The binder covered a largely hydrophobic surface of an aminotransferase class I/II-fold pyridoxal phosphate-dependent enzyme from Clostridioides difficile, where an exposed loop runs between helices, one of them edged with aspartates.

Target sequence: MSQVQVIEFLKKYNLNEHIEKIRAEYKKRCLLMLDAMKKHFPEEAKYTEPDGGMFIWVELPESINVDDLLDKAIDAGVAYVSGESFFANNGPKNTMRLNYTTMSEEQIVKGVEILAEVIKKELNYACE

Starting minibinder, 71 residues: QSFLAWLEKIFERILRKLREEDPEYRKSIVENAERTFDEHKDDSEELLKALIELLKSLNSGRRAFYIFINA

This is the structural model for those sequences.
Amino acid sequence: MSQVQVIEFLKKYNLNEHIEKIRAEYKKRCLLMLDAMKKHFPEEAKYTEPDGGMFIWVELPESINVDDLLDKAIDAGVAYVSGESFFANNGPKNTMRLNYTTMSEEQIVKGVEILAEVIKKELNYACE
Amino acid sequence: QSFLAWLEKIFERILRKLREEDPEYRKSIVENAERTFDEHKDDSEELLKALIELLKSLNSGRRAFYIFINA
Repeated sequence: MSQVQVIEFLKKYNLNEHIEKIRAEYKKRCLLMLDAMKKHFPEEAKYTEPDGGMFIWVELPESINVDDLLDKAIDAGVAYVSGESFFANNGPKNTMRLNYTTMSEEQIVKGVEILAEVIKKELNYACE
Repeated sequence: QSFLAWLEKIFERILRKLREEDPEYRKSIVENAERTFDEHKDDSEELLKALIELLKSLNSGRRAFYIFINA
């Protein structure tokens, strides 16, 4: 094995180790977010339980439009992306995509608690 | 509605909230954020970076924002 081949091998090995560390970090953040959602989200809110990746999908009752909900969410201190933004045409207006890689672990838990309260208030308001 | 359009909407709604809450004491923050928004409005990656930086500057005060958004 030439010196150039050894150097290129070591660079690739370090990159792979870095990628695996990132994947482990994302998995930990995903599990923290799912645990917080299990504790705080109302039963009417359905969400994916991915084994990895960067996003969790949330589906609310069809009566809730997440564009209309956004002002209330921002007033409470949270922001999300409508699931509609990821469809070419007529995406569902009662869905949102939540990223868990931008915030710290502590911020994830606090943000989920706040988002859960925003959703609960919207569901309770609809009942009144 | 595209991802870029949604980011623009979030940015605009946060700016409106800031103008309503603190018209005098946060004027420089709002003016800088408006300039940054105009510079990056056609680039979702740069606009998202600008939004995150705005929220970090606000989080140094009494109000925290929690953002579930990445590219």

Every structure and every verdict on binding here came from computation, not measurement.

## Trial 1: Q1->S and I67->V

Binder Q1 made a backbone hydrogen bond to target S85, while I67 grazed target A79, T102 and M103. Mutating both left the modelled interaction about as strong as in the starting design, which remained the running best. S1 had no steady contact and V67 kept the light ones, suggesting that the terminal bond mattered little.

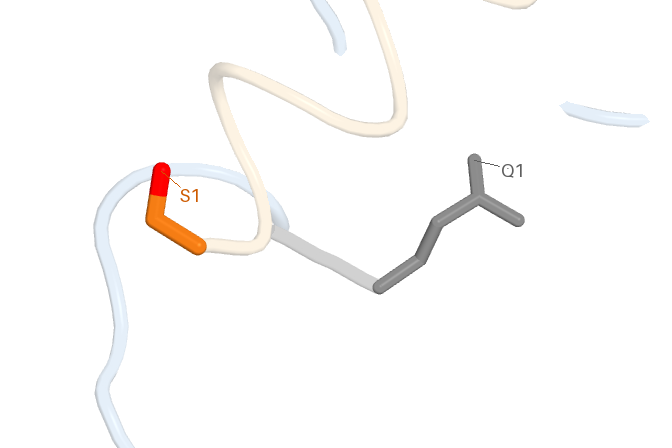
Q1->S, with the old binder laid onto the new pose and no target residue near enough to draw; close-ups show old side chains gray, new ones orange and target residues blue. The close-ups each come from a single predicted structure, whose polar contacts are dashed; the text follows the consensus of the predictions, so the two can differ.

## Trial 2: Q1->S and N70->G

Q1->S returned with a mutation of binder N70, which touched target N99 and hydrogen-bonded to T101 and R97. Predicted strength held steady. S1 only brushed the target, and G70 kept just the backbone bond to R97, so the asparagine side chain appeared dispensable.

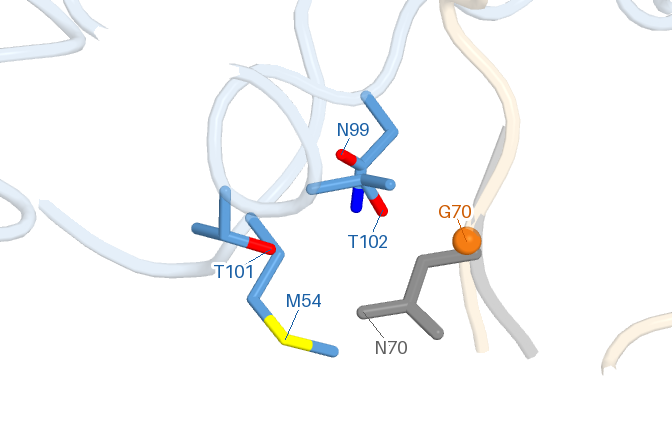
N70->G beside target M54, N99, T101 and T102.

## Trial 3: R13->H and R16->L

In the binder's first helix, R13 formed salt bridges with target D67 and D71 and lay against L70 and I74; R16 skimmed D71. The modelled interaction was essentially unchanged. L16 made no lasting contact, but H13 hydrogen-bonded to target D71 and D75, perhaps compensating for the lost bridges.

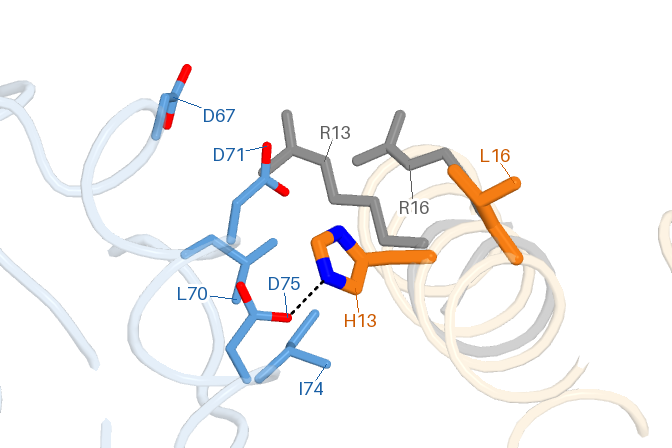
R13->H and R16->L with target D67, L70, D71, I74 and D75.

## Trial 4: F65->D and Y66->K

In the binder's C-terminal loop, F65 rested on target I74 and G77. Y66 paired its backbone with target G77 and A79 and touched V78, M103, Q107, K110, G111 and I114. The modelled interaction weakened. Nearly all these contacts disappeared, probably because charged side chains were poor substitutes for rings on this largely nonpolar patch.

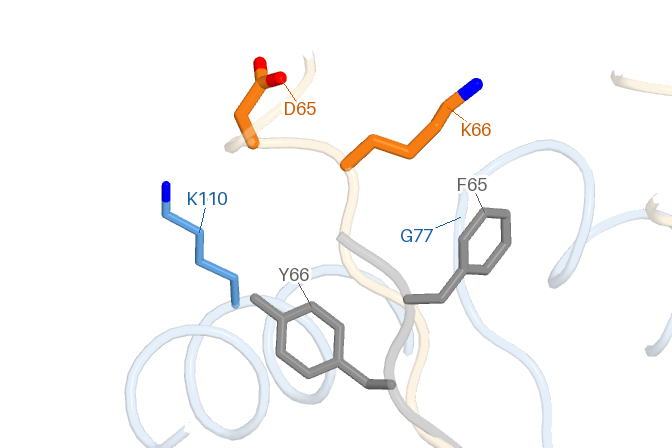
F65->D and Y66->K near target G77 and K110, with the old binder laid onto the new pose.

## Trial 5: K17->S and I69->V

Binder K17 formed a salt bridge with target D75, and I69 lay along target A79, Y80 and V81. Shortening both made no appreciable difference to predicted strength. S17 lost the bridge and V69 lost A79, while binder R63 gained a possibly compensating hydrogen bond to the backbone of target I74.

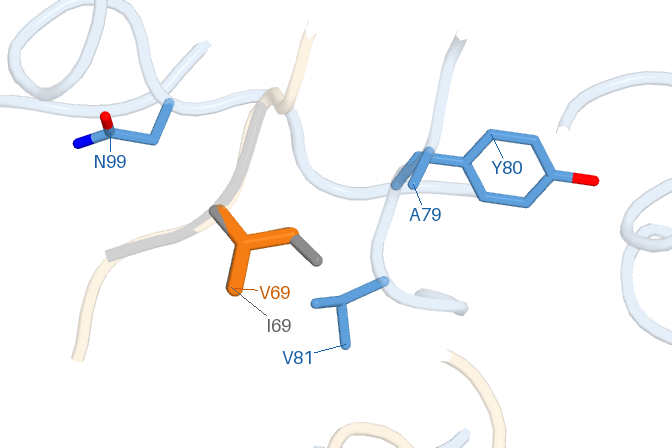
I69->V with target A79, Y80, V81 and N99.

## Trial 6: K9->E and F68->N

Binder K9 paired with target D67, and F68 sat in a pocket of target M33, V78, L98, M103, G111 and V112. The modelled interaction became far weaker, and the binder could not be placed reliably. Charge repulsion and an emptied hydrophobic pocket were both plausible causes, but could not be separated.

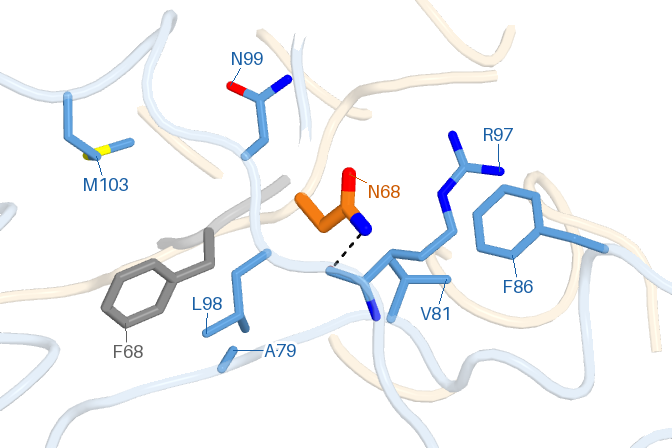
F68->N with target A79, V81, F86, R97, L98, N99 and M103.

## Trial 7: K9->W and F65->D

These mutations replaced the binder lysine lying against target D67 and L70 and the ring covering target I74 and G77. Predicted strength fell sharply. No trustworthy pose emerged, so lost charge pairing and lost nonpolar packing remained only possible explanations.

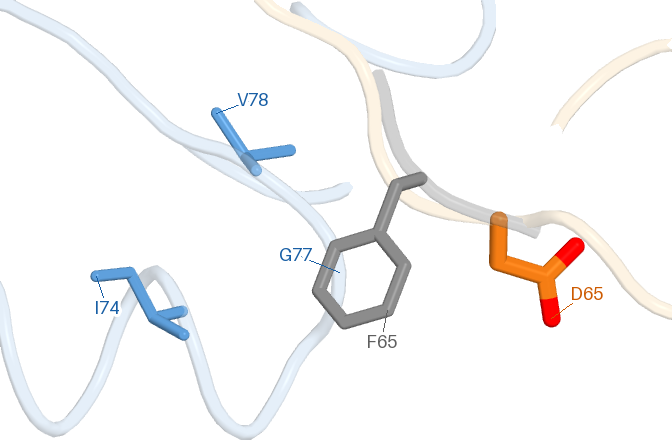
F65->D with target I74, G77 and V78.

## Trial 8: R63->K and N70->M

Binder R63 hydrogen-bonded to the backbone of target D75, while N70 engaged target R97, N99 and T101. The modelled interaction stayed level with the running best. K63 preserved the bond, and M70 traded polar contacts for packing against target M54 and N99, again suggesting a tolerant position.

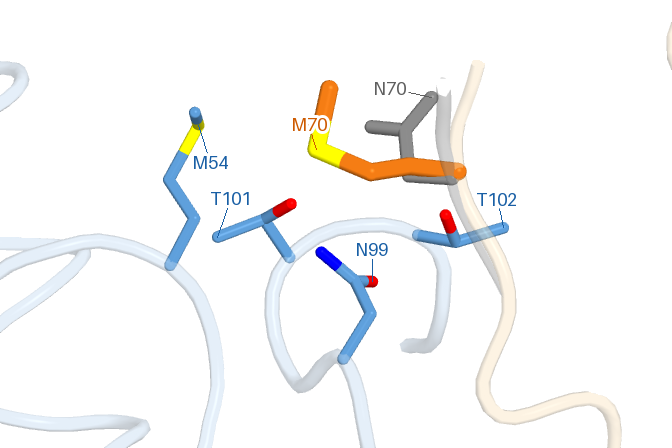
N70->M among target M54, N99, T101 and T102.

## Trial 9: W6->Y and R63->K

Binder W6 spanned target D67, L70, Y80, V81 and S82 and hydrogen-bonded to the Y80 backbone; R63 bonded to target D75. A far weaker modelled interaction followed. Y6 lost D67 and Y80, K63 scarcely reached D75, and binder I10 lost its packing. Since R63->K had been tolerated in trial 8, losing the broad indole ring was the likelier cause.

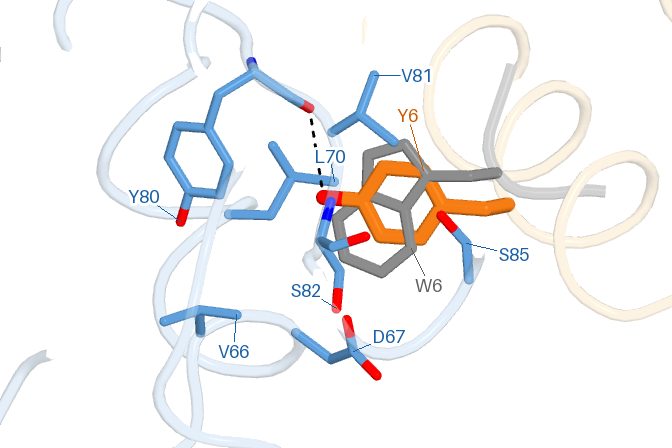
W6->Y with target V66, D67, L70, Y80, V81, S82 and S85.

## Trial 10: N59->R and I69->V

N59, in the binder's third helix, had no stable target contact, while I69 touched target A79, Y80 and V81. The modelled interaction grew stronger, and both mutations entered the running best. R59 only grazed target Q107 and V69 gave up A79, while binder K17 gained packing against target I74, and binder N70 against target T102. These small shifts did not clearly explain the gain.

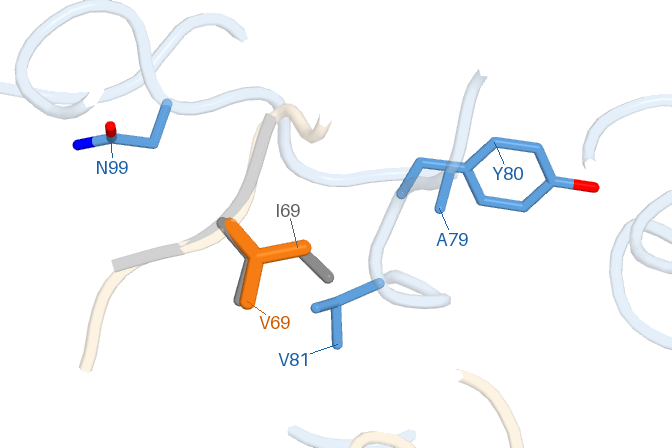
I69->V beside target A79, Y80, V81 and N99.

## Trial 11: F3->M and K17->F

Binder F3 leaned on target V81 and F86, while K17 touched target I74 and bonded to D75. The pair greatly weakened the modelled interaction. M3 kept both partners, F17 touched D75 without polar bonds, and backbone bonds to target S85 and R97 vanished. Trial 5 had tolerated losing the salt bridge, so that alone seemed an insufficient explanation.

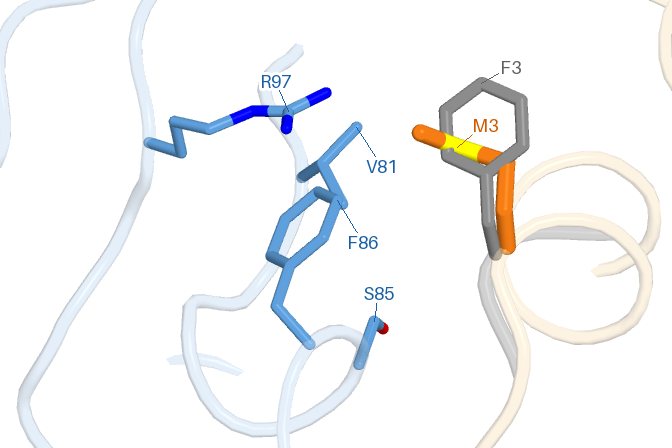
F3->M with target V81, S85, F86 and R97.

## Trial 12: Q1->N and Y66->N

Binder Q1 bonded to target S85, and Y66 stretched from the target's loop to its neighboring helix. Predicted binding was weaker. N1 had no steady contact; N66 retained its backbone bonds but lost target V78, K110 and I114. With position 1 tolerant earlier, the missing ring was probably responsible.

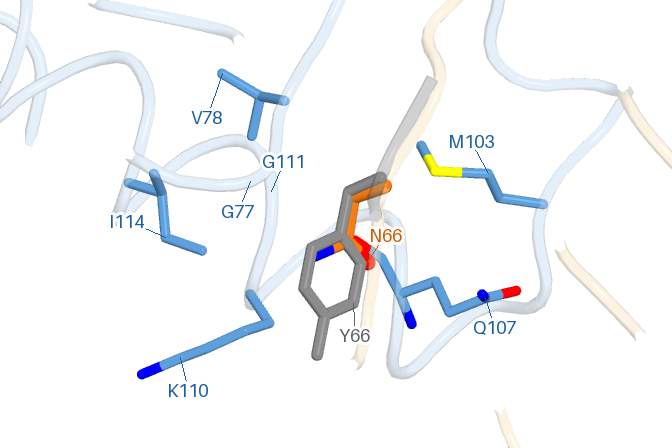
Y66->N with target G77, V78, M103, Q107, K110, G111 and I114.

## Trial 13: I10->V and F68->Y

Binder I10 touched target A79, and F68 occupied the hydrophobic pocket. The modelled interaction came out far weaker. V10 touched target L70 instead, Y68 hydrogen-bonded to the backbone of target I108, G111 and V112, and binder Y66 lost some packing. Burying a hydroxyl may have cost more than the new bonds returned, though I10->V could have contributed.

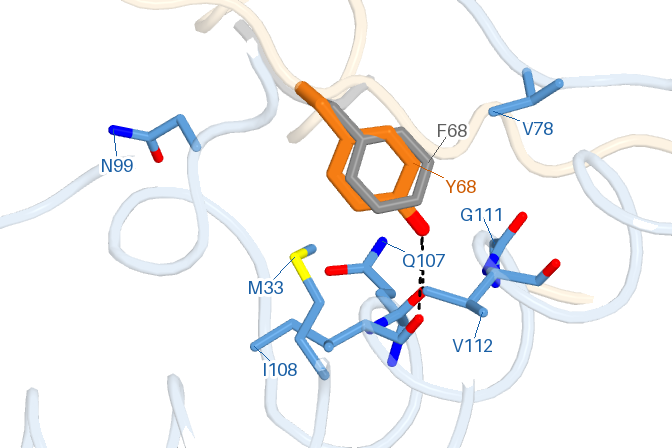
F68->Y among target M33, V78, N99, Q107, I108, G111 and V112.

## Trial 14: F65->L and V69->I

Binder F65 rested on target G77, and V69 on target Y80 and V81. These mutations weakened the modelled interaction. L65 added target V78 and I69 regained A79, but binder K17 and Y66 both lost packing. The local gains may have come at the expense of the wider fit.

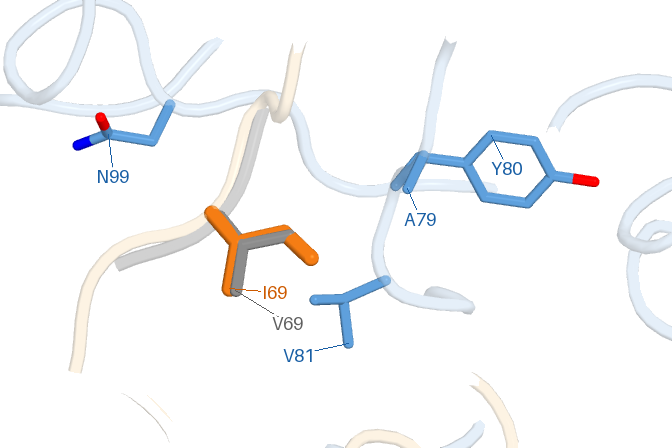
V69->I with target A79, Y80, V81 and N99.

## Trial 15: I67->V and N70->G

Binder I67 brushed target A79, T102 and M103, while N70 touched target M54, N99 and T102 and bonded to R97 and T101. The modelled interaction strengthened, and both mutations joined the running best. V67 stayed peripheral, G70 kept only the R97 bond, and binder F68 gained target V78 and I108. Smaller neighbors may have let that ring settle better, although each mutation had made no difference earlier alongside Q1->S.

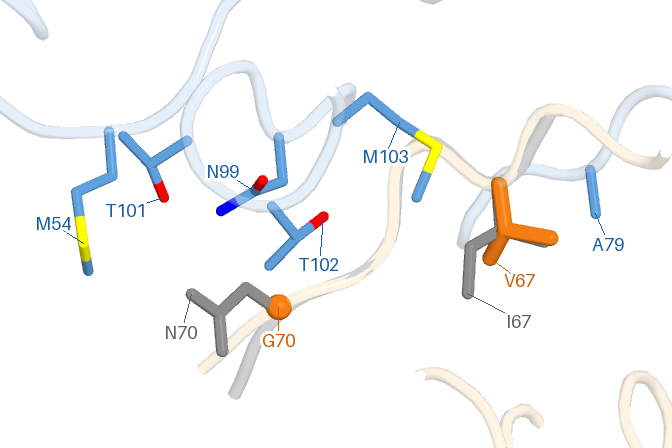
I67->V and N70->G with target M54, A79, N99, T101, T102 and M103.

## Trial 16: K17->H and Y66->M

Binder K17 paired with target D75, and Y66 covered target Q107, K110, G111 and I114. Predicted strength dropped steeply. H17 exchanged the salt bridge for a hydrogen bond, M66 swapped target I114 for M103, and binder F68 lost target I108. A flexible chain perhaps supported the loop less well than a ring, but neither mutation was tested alone.

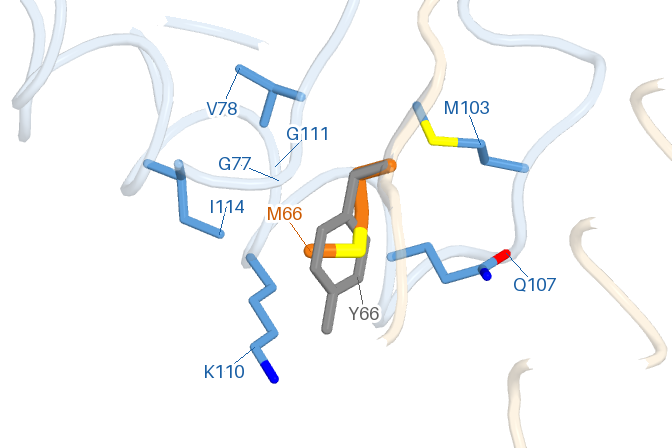
Y66->M with target G77, V78, M103, Q107, K110, G111 and I114.

## Trial 17: S2->A and A64->P

Binder loop residues S2 and A64 lightly touched target S85 and G77, respectively. Replacing them made the modelled interaction much weaker. A2 packed against S85 and P64 stayed peripheral, while binder F68 lost target V78 and I108. The local contacts explained little; proline may have constrained the backbone leading into the pocket.

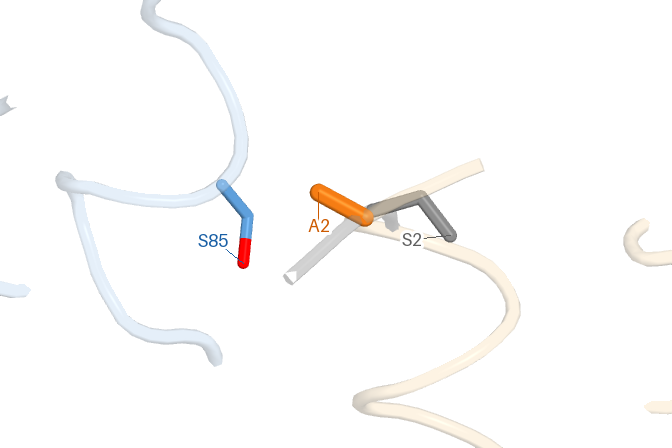
S2->A beside target S85.

## Trial 18: F3->E and W6->E

Binder F3 covered target V81 and F86, and W6 lay across target D67, L70 and Y80 to S82. The modelled interaction got weaker. E3 formed a salt bridge with target R97, while E6 hydrogen-bonded to target S82 and S85 but sat near the like-charged D67. The polar gains apparently could not offset repulsion and lost aromatic packing.

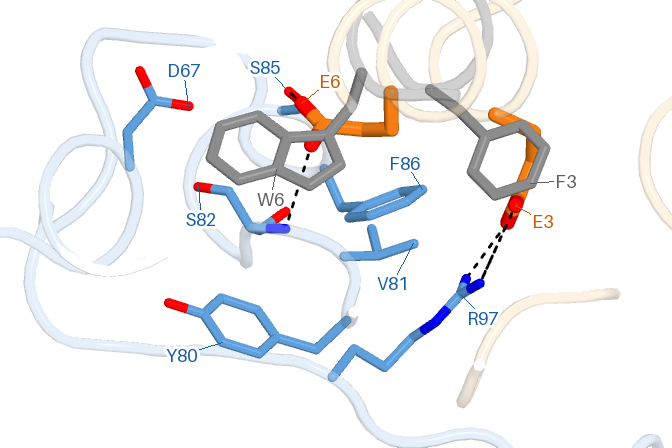
F3->E and W6->E with target D67, Y80, V81, S82, S85, F86 and R97.

## The resulting design

The overall best came from trial 15 and carried N59->R, I67->V, I69->V and N70->G. Its interface was confidently predicted, and its modelled interaction was far stronger than the starting design's.

Final sequence: QSFLAWLEKIFERILRKLREEDPEYRKSIVENAERTFDEHKDDSEELLKALIELLKSLRSGRRAFYVFVGA

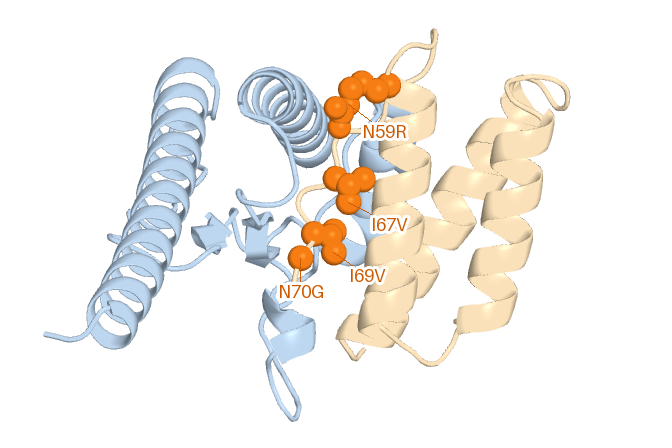
The final complex, with the target pale blue, the binder pale orange and side chains differing from the start as orange spheres.

## What the target wants

The predictions favored a binder loop that paired its backbone with target G77, A79 and N99, placing phenylalanine at binder position 68 in the hydrophobic pocket and tyrosine at 66 against the adjacent helix. The best arrangement surrounded these with phenylalanine at 65, valines at 67 and 69 and glycine at 70, with arginine at 59 in an unclear role. In the first helix, the predictions favored tryptophan at 6 and phenylalanine at 3 over target V81. Basic residues at binder positions 9, 13 and 17 complemented target D67, D71 and D75, although histidine at 13 and serine at 17 were tolerated.

Because mutations came in pairs, individual preferences remained inferences. The predictions argued against acidic residues near the target's aspartates, proline at binder position 64, polar groups in the pocket, and even conservative replacements of the aromatic anchors.